How does a small helical protein grip a surface where nonpolar side chains lie among charged ones? It has to cover the greasy parts without stranding a charge away from water. That is the problem at this mostly helical site on a guanylate kinase-like domain-containing protein from Bacillota.

Target sequence: MGRLYIFMGKSAAGKDTLFQKILEEDPALKQVVPYTTRPVRQGEKEGVAYHFVSEDTMNDMRQQGRIIECRCYETVQGPWYYFTADDGQIDFEQGDCCMISTLEGYEKIRDYYGKDKVVPVYIAVDDFLRMERSLAREKEQPSPCVAEVCRRFLADEEDFSGEKLRTLEITDWIDNTDLSVALEQIRSLLKKGR

Starting minibinder: SEEEAKEKRDKTEEDKERSKKIFRLLVKHMLIQYRAKERGSITKEELKEILRIEKEVNEETAKMSFKTIKRVAFAAFLQLIKEVKKIKAANQ

Structure prediction before any mutation:
């Protein structure tokens, strides 16, 4: 029986890089693609980062009882929803699955499938190094904004507070100071589950 | 020379003043948004101030080394954590 591995971490902890690398090297691991009602952006493709659906489609799925967790952001263009659906992508009889989620998403997905089926993979790195990584990436953007990096750091501190992590029983994490070491730890985690 | 030494002292003092300014602006920027989130709303005046700070920080950091920006930004983040702890303690 397979398990669902949920990758989480503060901004610039490197969770996206680790997630992509492990998916590329492990053919037995299936990516779970979440849903959103926001418009497709230039360069995005359906079924890669998200399944792009209408609000009407989302509401149909909700009425069918298929929405596991859902988050809404109000924008000037109206509400944008992000959600995980019970749509057959997560099939524990077929093997291991993985996805990236928020801490609140993890809680709801864990409660839906059970603690024995859902494995938190929390990626962490020293805050000073994380700040360095964030600022380096921001410097390469068309309109860099140092203040926005700092704001995201505060948001992450609240969203991934030590108290919230303890409440959800996330007591271990993978240190991503060195990418190769972090990858090896993830490989070991996947091996133990098999 | 005396002129070269004075020029270095003046530039060092300018860099220190710029760093102090950026530190205060970043802490203020984050604190405005923290308090707005706790209230569940942001005023037009607060939004204007956030945008003003963002513009000023961008202008000042364009004149700074990456090493200095990193140090100032992290110091501001640490100061904000202290401020948030004080706010939470006062609300108990």
């Amino acid at each position: 029986m397979g398990r669902l591995y949920i990758f989480m971490g503060k901004s610039a902890a490197g969770k996206d890089t680790l997630f992509q690398k492990i998916l590329e090297e492990d053919p037995a691991l299936k990516q779970v693609v979440p849903y959103t009602t926001r418009p497709v952006r230039q360069g995005e493709k359906e079924g890669v980062a998200y399944h792009f659906v209408s609000e009407d489609t989302m509401n149909d799925m909700r009425q069918q009882g298929r929405i596991i967790e859902c988050r809404c952001y109000e924008t000037v263009q109206g509400p944008w929803y992000y959600f995980t659906a019970d749509d057959g992508q997560i099939d524990f009889e077929q093997g291991d699955c993985c996805m990236i989620s928020t801490l609140e998403g993890y809680e709801k997905i864990r409660d839906y499938y059970g603690k024995d089926k859902v494995v938190p993979v929390y990626i962490a790195v020293d805050d000073f190094l994380r700040m360095e990584r964030s600022l380096a990436r921001e410097k390469e953007q068309p309109s860099p904004c140092v203040a926005e990096v700092c704001r995201r750091f505060l948001a992450d501190e609240e969203d991934f507070s030590g108290e919230k992590l303890r409440t959800l029983e996330i007591t271990d994490w993978i240190d991503n100071t060195d990418l190769s070491v972090a990858l090896e730890q993830i490989r070991s985690l996947l091996k133990k589950g098999r | 020379s005396e002129e070269e030494a004075k020029e270095k002292r003046d530039k060092t003092e300018e860099d220190k003043e710029r760093s102090k300014k950026i530190f205060r602006l970043l802490v203020k920027h984050m604190l405005i948004q923290y308090r707005a989130k706790e209230r569940g709303s942001i005023t037009k005046e607060e939004l204007k101030e956030i945008l003003r700070i963002e513009k000023e920080v961008n202008e000042e950091t364009a004149k700074m080394s990456f090493k200095t920006i990193k140090r100032v930004a992290f110091a501001a983040f640490l100061q904000l954590i202290k401020e948030v702890k004080k706010i939470k303690a006062a609300n108990q």

Every structure and every effect on binding here comes from computation, not experiment. All substitutions are in the 92-residue binder, which meets the site with three helices; residues numbered above 92 always belong to the target.

## Step 1: Positions 29 and 77

H to M at position 29 and F to Y at position 77 are flagged for a predicted affinity gain. M29, on helix 1, keeps the contact with target A147 and adds R151. Y77, on helix 3, still meets F153, reaches D127 and M131, and hydrogen-bonds to E157, which phenylalanine only rests against. Neither can be credited alone, and both enter the running best.

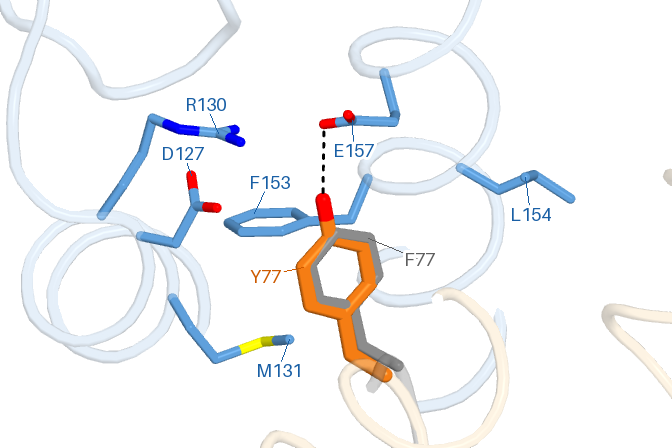
F to Y at position 77, with the old side chain gray, the new one orange, and target residues including M131, F153 and E157 blue. Here and below, any dashes link polar atoms that lie close in one sampled model; the text goes by what most predictions agree on, which may be fewer bonds.

## Step 2: Positions 26 and 33

L to F at position 26 and Q to Y at position 33 are expected to make the binder far less potent than the running best. F26 adds target V146 to its contacts, but Y33 loses L154 and the hydrogen bond to the R151 backbone. Two aromatic rings may be too bulky for this face of helix 1, and both are dropped.

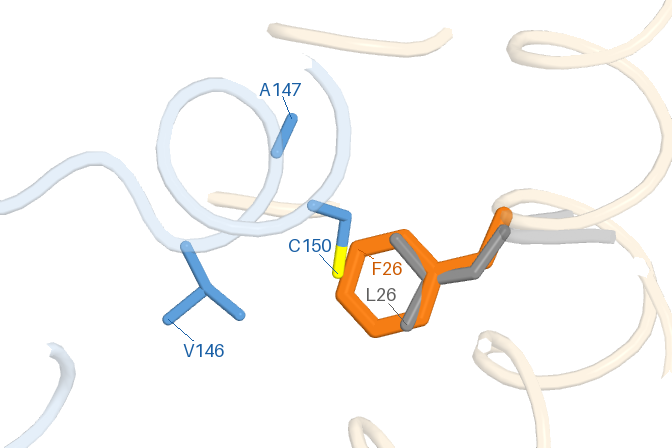
L to F at position 26, with target V146, A147 and C150.

## Step 3: Position 70

When K to V at position 70 is introduced, the modelled complex is tighter. This helix 3 position gives up its salt bridge with target E132, stays against E132 and L135, and gains F128. An exposed salt bridge is often worth little, so compact nonpolar packing plausibly outweighs it. V70 is carried forward.

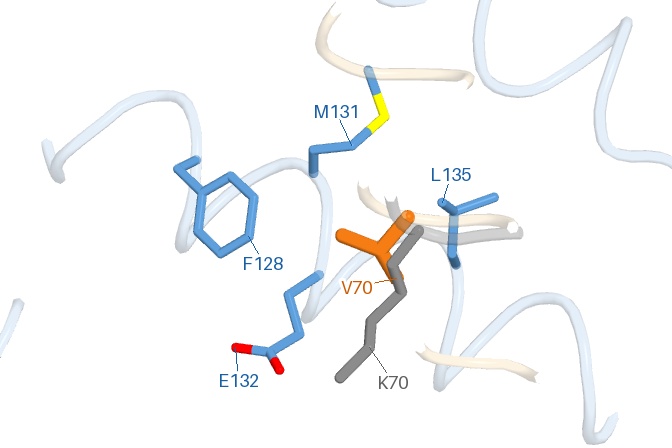
K to V at position 70, with target F128, E132 and L135.

## Step 4: Positions 29 and 33

For M to H at position 29 with Q to V at position 33, the computed verdict is neutral. H29 loses target R151, while V33 touches it without glutamine's hydrogen bond. Binder N58 gains a bond to the P144 backbone, which may compensate. The running best stands.

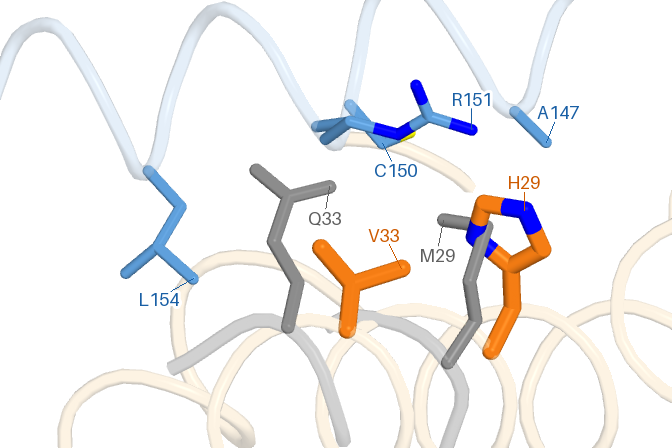
M to H at position 29 and Q to V at position 33, with target A147, R151 and L154.

## Step 5: Position 77

Y to F at position 77 is flagged as making little difference to predicted affinity. The ring stays on target F153, trades M131 for D127, and touches E157 without a hydrogen bond. The hydroxyl thus seems dispensable in this design, although Y77 stays.

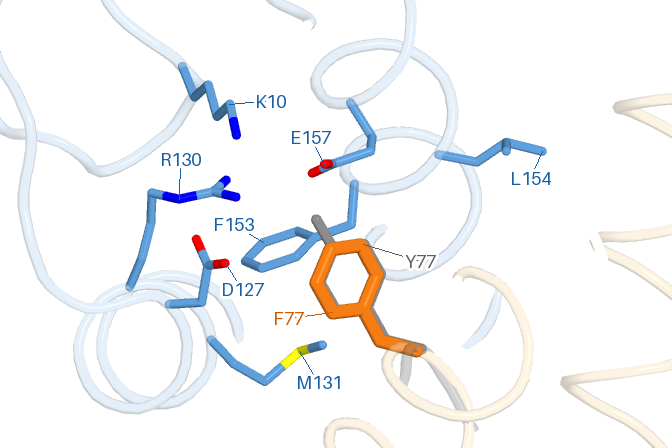
Y to F at position 77, with target D127, M131, F153 and E157.

## Step 6: Positions 54 and 58

E to L at position 54 and N to L at position 58 are predicted to leave the binder far less potent. In the running best, both helix 2 residues touch target C145, and E54 forms a salt bridge with R151. The variant cannot be placed reliably, so a need for polar groups here is only an inference. Neither leucine is kept.

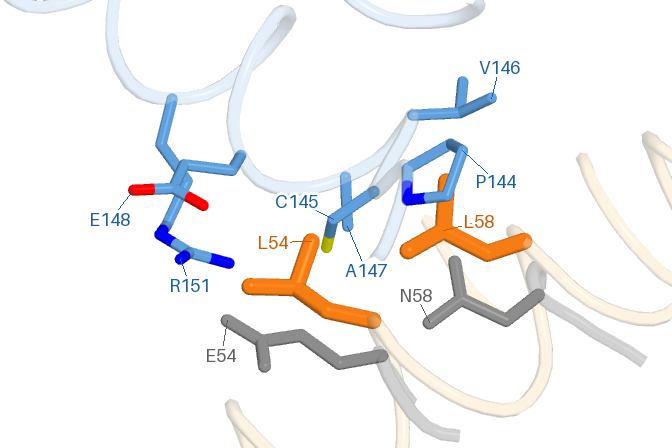
E to L at position 54 and N to L at position 58, laid onto the earlier pose near target C145 and R151.

## Step 7: Position 88

With K to R at position 88, the modelled complex is essentially no different. Neither side chain, near the end of helix 3, holds a consistent target contact here, which may explain the indifference. K88 remains.

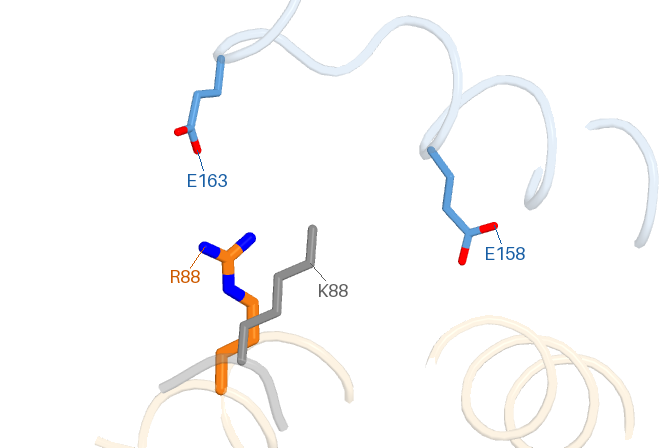
K to R at position 88, with target E158 and E163.

## Step 8: Positions 26 and 33

L to I at position 26 and Q to V at position 33 receive a neutral computed verdict. I26 keeps target C150 but loses A147, and V33 again forfeits the bond to the R151 backbone. Set beside step 2, this suggests that the pair accepts modest aliphatic groups more readily than rings. Neither is adopted.

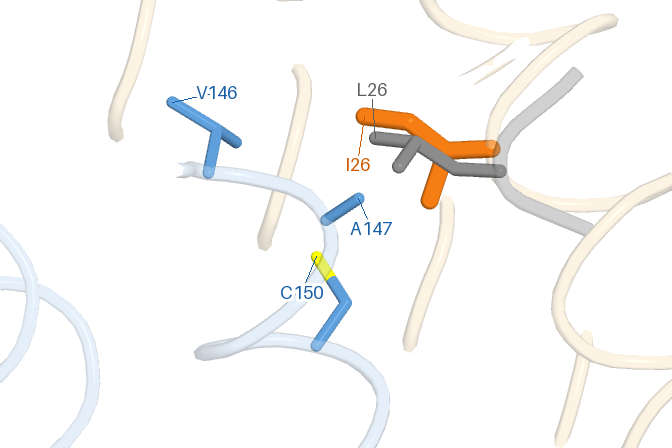
L to I at position 26, with target V146, A147 and C150.

## Step 9: Positions 29 and 74

The flag on M to H at position 29 with F to H at position 74 is no real change in predicted affinity. H29 loses target R151, and H74, on helix 3, loses M131 while keeping D127 and F128. New bonds from binder N58 to the target backbone may offset this. The running best is unchanged.

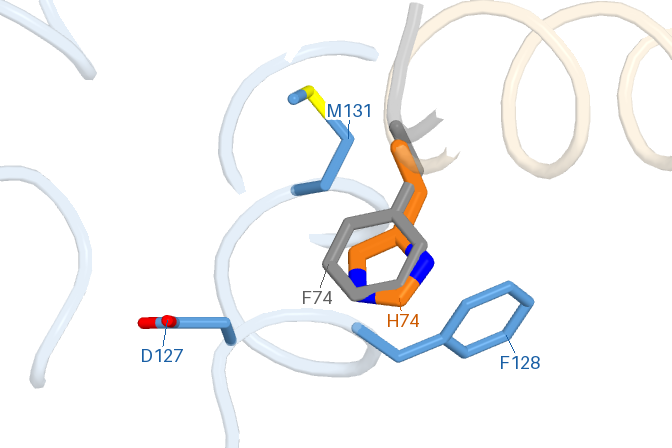
F to H at position 74, with target D127, F128 and M131.

## Step 10: Positions 58 and 70

N to W at position 58 and V to K at position 70 are expected to weaken binding greatly. W58 exchanges contact with target C145 for a hydrogen bond to S143, and its helix 2 neighbours E54 and V57 lose packing. K70 gives up F128 without recovering its salt bridge. Undoing step 3 probably contributes, and tryptophan's bulk may add to the cost. Both are discarded.

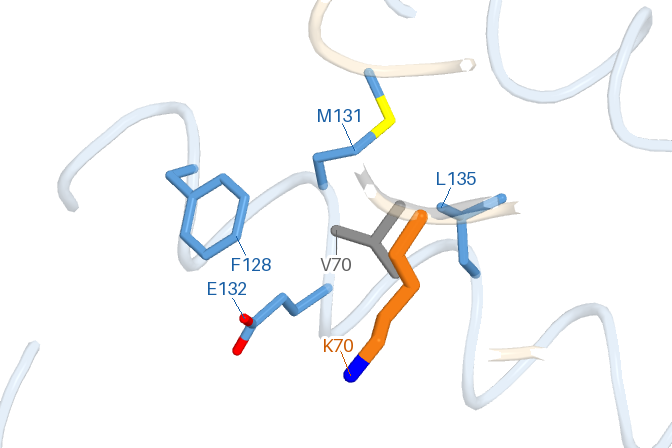
V to K at position 70, with target F128, E132 and L135.

## Step 11: Positions 73 and 77

When A to K at position 73 and Y to R at position 77 are introduced, the predicted complex is far weaker. A73 and Y77 lie against target M131, with Y77 also on F153. No dependable arrangement emerges for the variant, but burying two positive charges on this nonpolar patch would plausibly be costly. The running best stands.

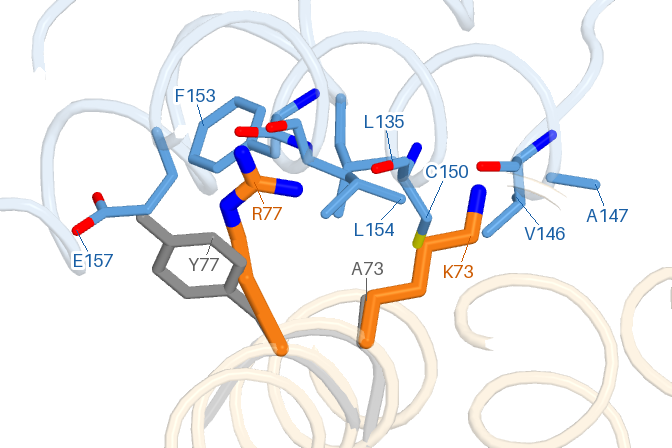
A to K at position 73 and Y to R at position 77, laid onto the earlier pose near target L135, F153 and E157.

## Step 12: Positions 54 and 80

For E to D at position 54 with L to A at position 80, the computed verdict is a gain. The shorter D54 releases target A147 but keeps C145 and the R151 salt bridge, and A80, on helix 3, still touches L154. Binder M30 now reaches L154 too, and N58 bonds to the backbone of P144 and V146. Smaller side chains may let the helices settle better, though their contributions cannot be separated. Both join the running best.

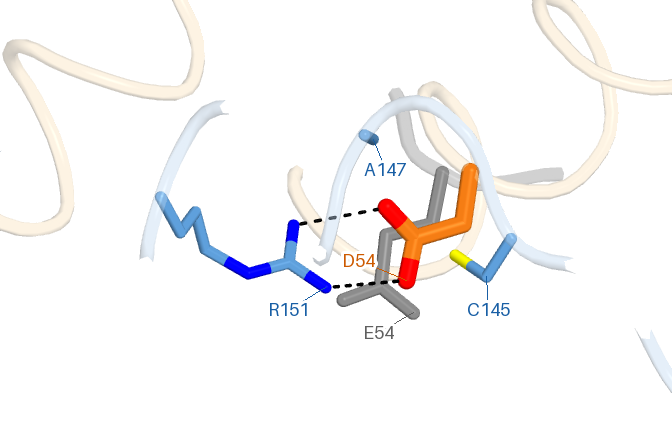
E to D at position 54, with target C145, A147 and R151.

## Step 13: Positions 33 and 74

Q to V at position 33 and F to Y at position 74 are flagged as roughly neutral for predicted affinity. V33 retains contact with target R151 but no hydrogen bonds, and Y74 leaves M131. Binder R71 picks up F128, perhaps in compensation. Neither substitution is kept.

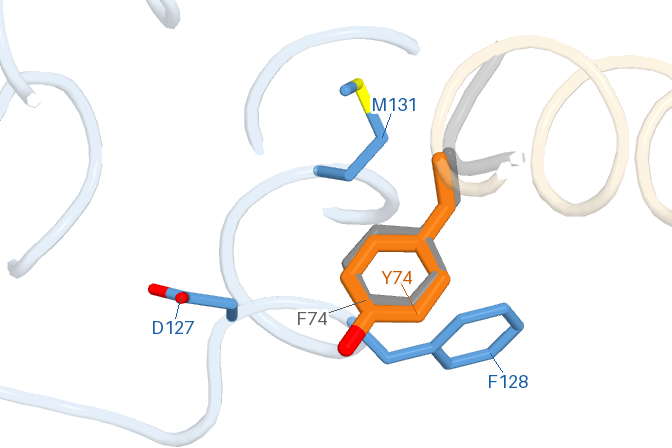
F to Y at position 74, with target D127, F128 and M131.

## Step 14: Positions 34 and 58

Y to F at position 34 and N to F at position 58 are predicted to render the binder far less potent. Y34, on helix 1, only grazes target L154 and E158, whereas N58 makes hydrogen bonds that a phenyl ring cannot. That makes position 58 the likelier cause, but the variant's placement is too uncertain to confirm it. The pair is dropped.

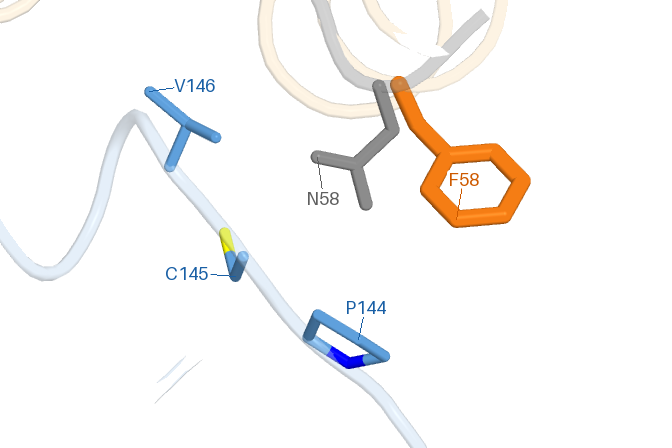
N to F at position 58, laid onto the earlier pose near target P144, C145 and V146.

## Step 15: Positions 37 and 81

With K to A at position 37 and I to E at position 81, the modelled complex is much weaker. K37, on helix 1, just brushes target D159, and I81, on helix 3, rests on E157. The new contacts cannot be assigned, but removing a positive charge and adding a negative one beside these acids probably creates repulsion. K37 and I81 stay.

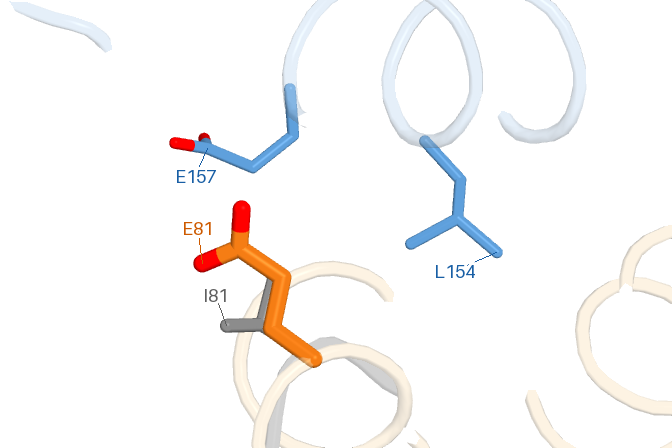
I to E at position 81, laid onto the earlier pose near target L154 and E157.

## Step 16: Positions 74 and 77

F to H at position 74 and Y to F at position 77 draw a neutral computed verdict. H74 loses target M131, but F77 still covers it, along with D127 and F153. Ring packing again appears to matter more than the hydrogen bond to E157. The running best is retained.

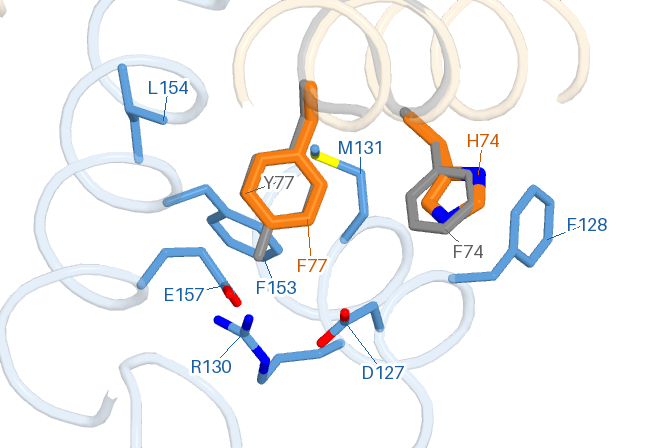
F to H at position 74 and Y to F at position 77, with target F128, M131, F153 and E157.

## Step 17: Positions 29 and 74

M to H at position 29 and F to Y at position 74 are flagged as leaving predicted affinity about level. H29 loses target R151, Y74 loses M131, and binder D54 loses its salt bridge. Binder L26 and R71 gain packing, though the contacts do not clearly explain the even result. Neither substitution is adopted.

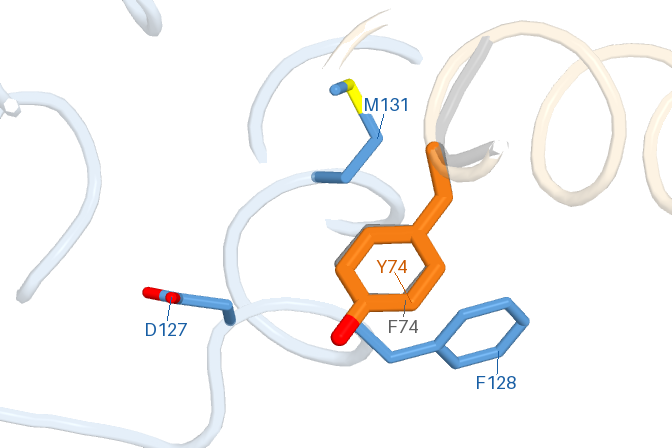
F to Y at position 74, with target D127, F128 and M131.

## What this target wants

The overall best is the design from step 12, predicted to bind far better than the start. It differs by M29, D54, V70, Y77 and A80.

Final sequence: SEEEAKEKRDKTEEDKERSKKIFRLLVKMMLIQYRAKERGSITKEELKEILRIDKEVNEETAKMSFKTIVRVAFAAYLQAIKEVKKIKAANQ

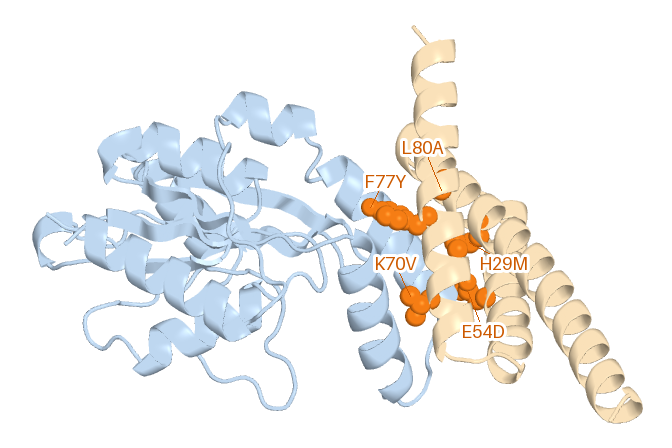
The final complex, with the target pale blue, the binder pale orange, and side chains that differ from the start as orange spheres.

The predictions favor a largely nonpolar face on binder helix 3: valine over lysine at 70 against target F128 and L135, a small residue at 73, and tyrosine or phenylalanine at 77 over F153. Binder F66 and I69 extend this face but are never varied. On helix 2, they favor an acid at 54 facing target R151, best as aspartate paired with alanine at 80, and asparagine at 58 beside the backbone of P144 and V146. Every variant replacing N58 fares far worse, though each also carries a second substitution.

On helix 1, binder L26 and M30 cover target C150. There is latitude for methionine or histidine at 29 and glutamine or valine at 33, as there is for several rings at 74. The combinations that the predictions disfavor are aromatics at both 26 and 33, leucines at 54 and 58, pairs that put a large ring at 58, positive charges at 73 and 77, and an acid at 81 together with loss of the lysine at 37.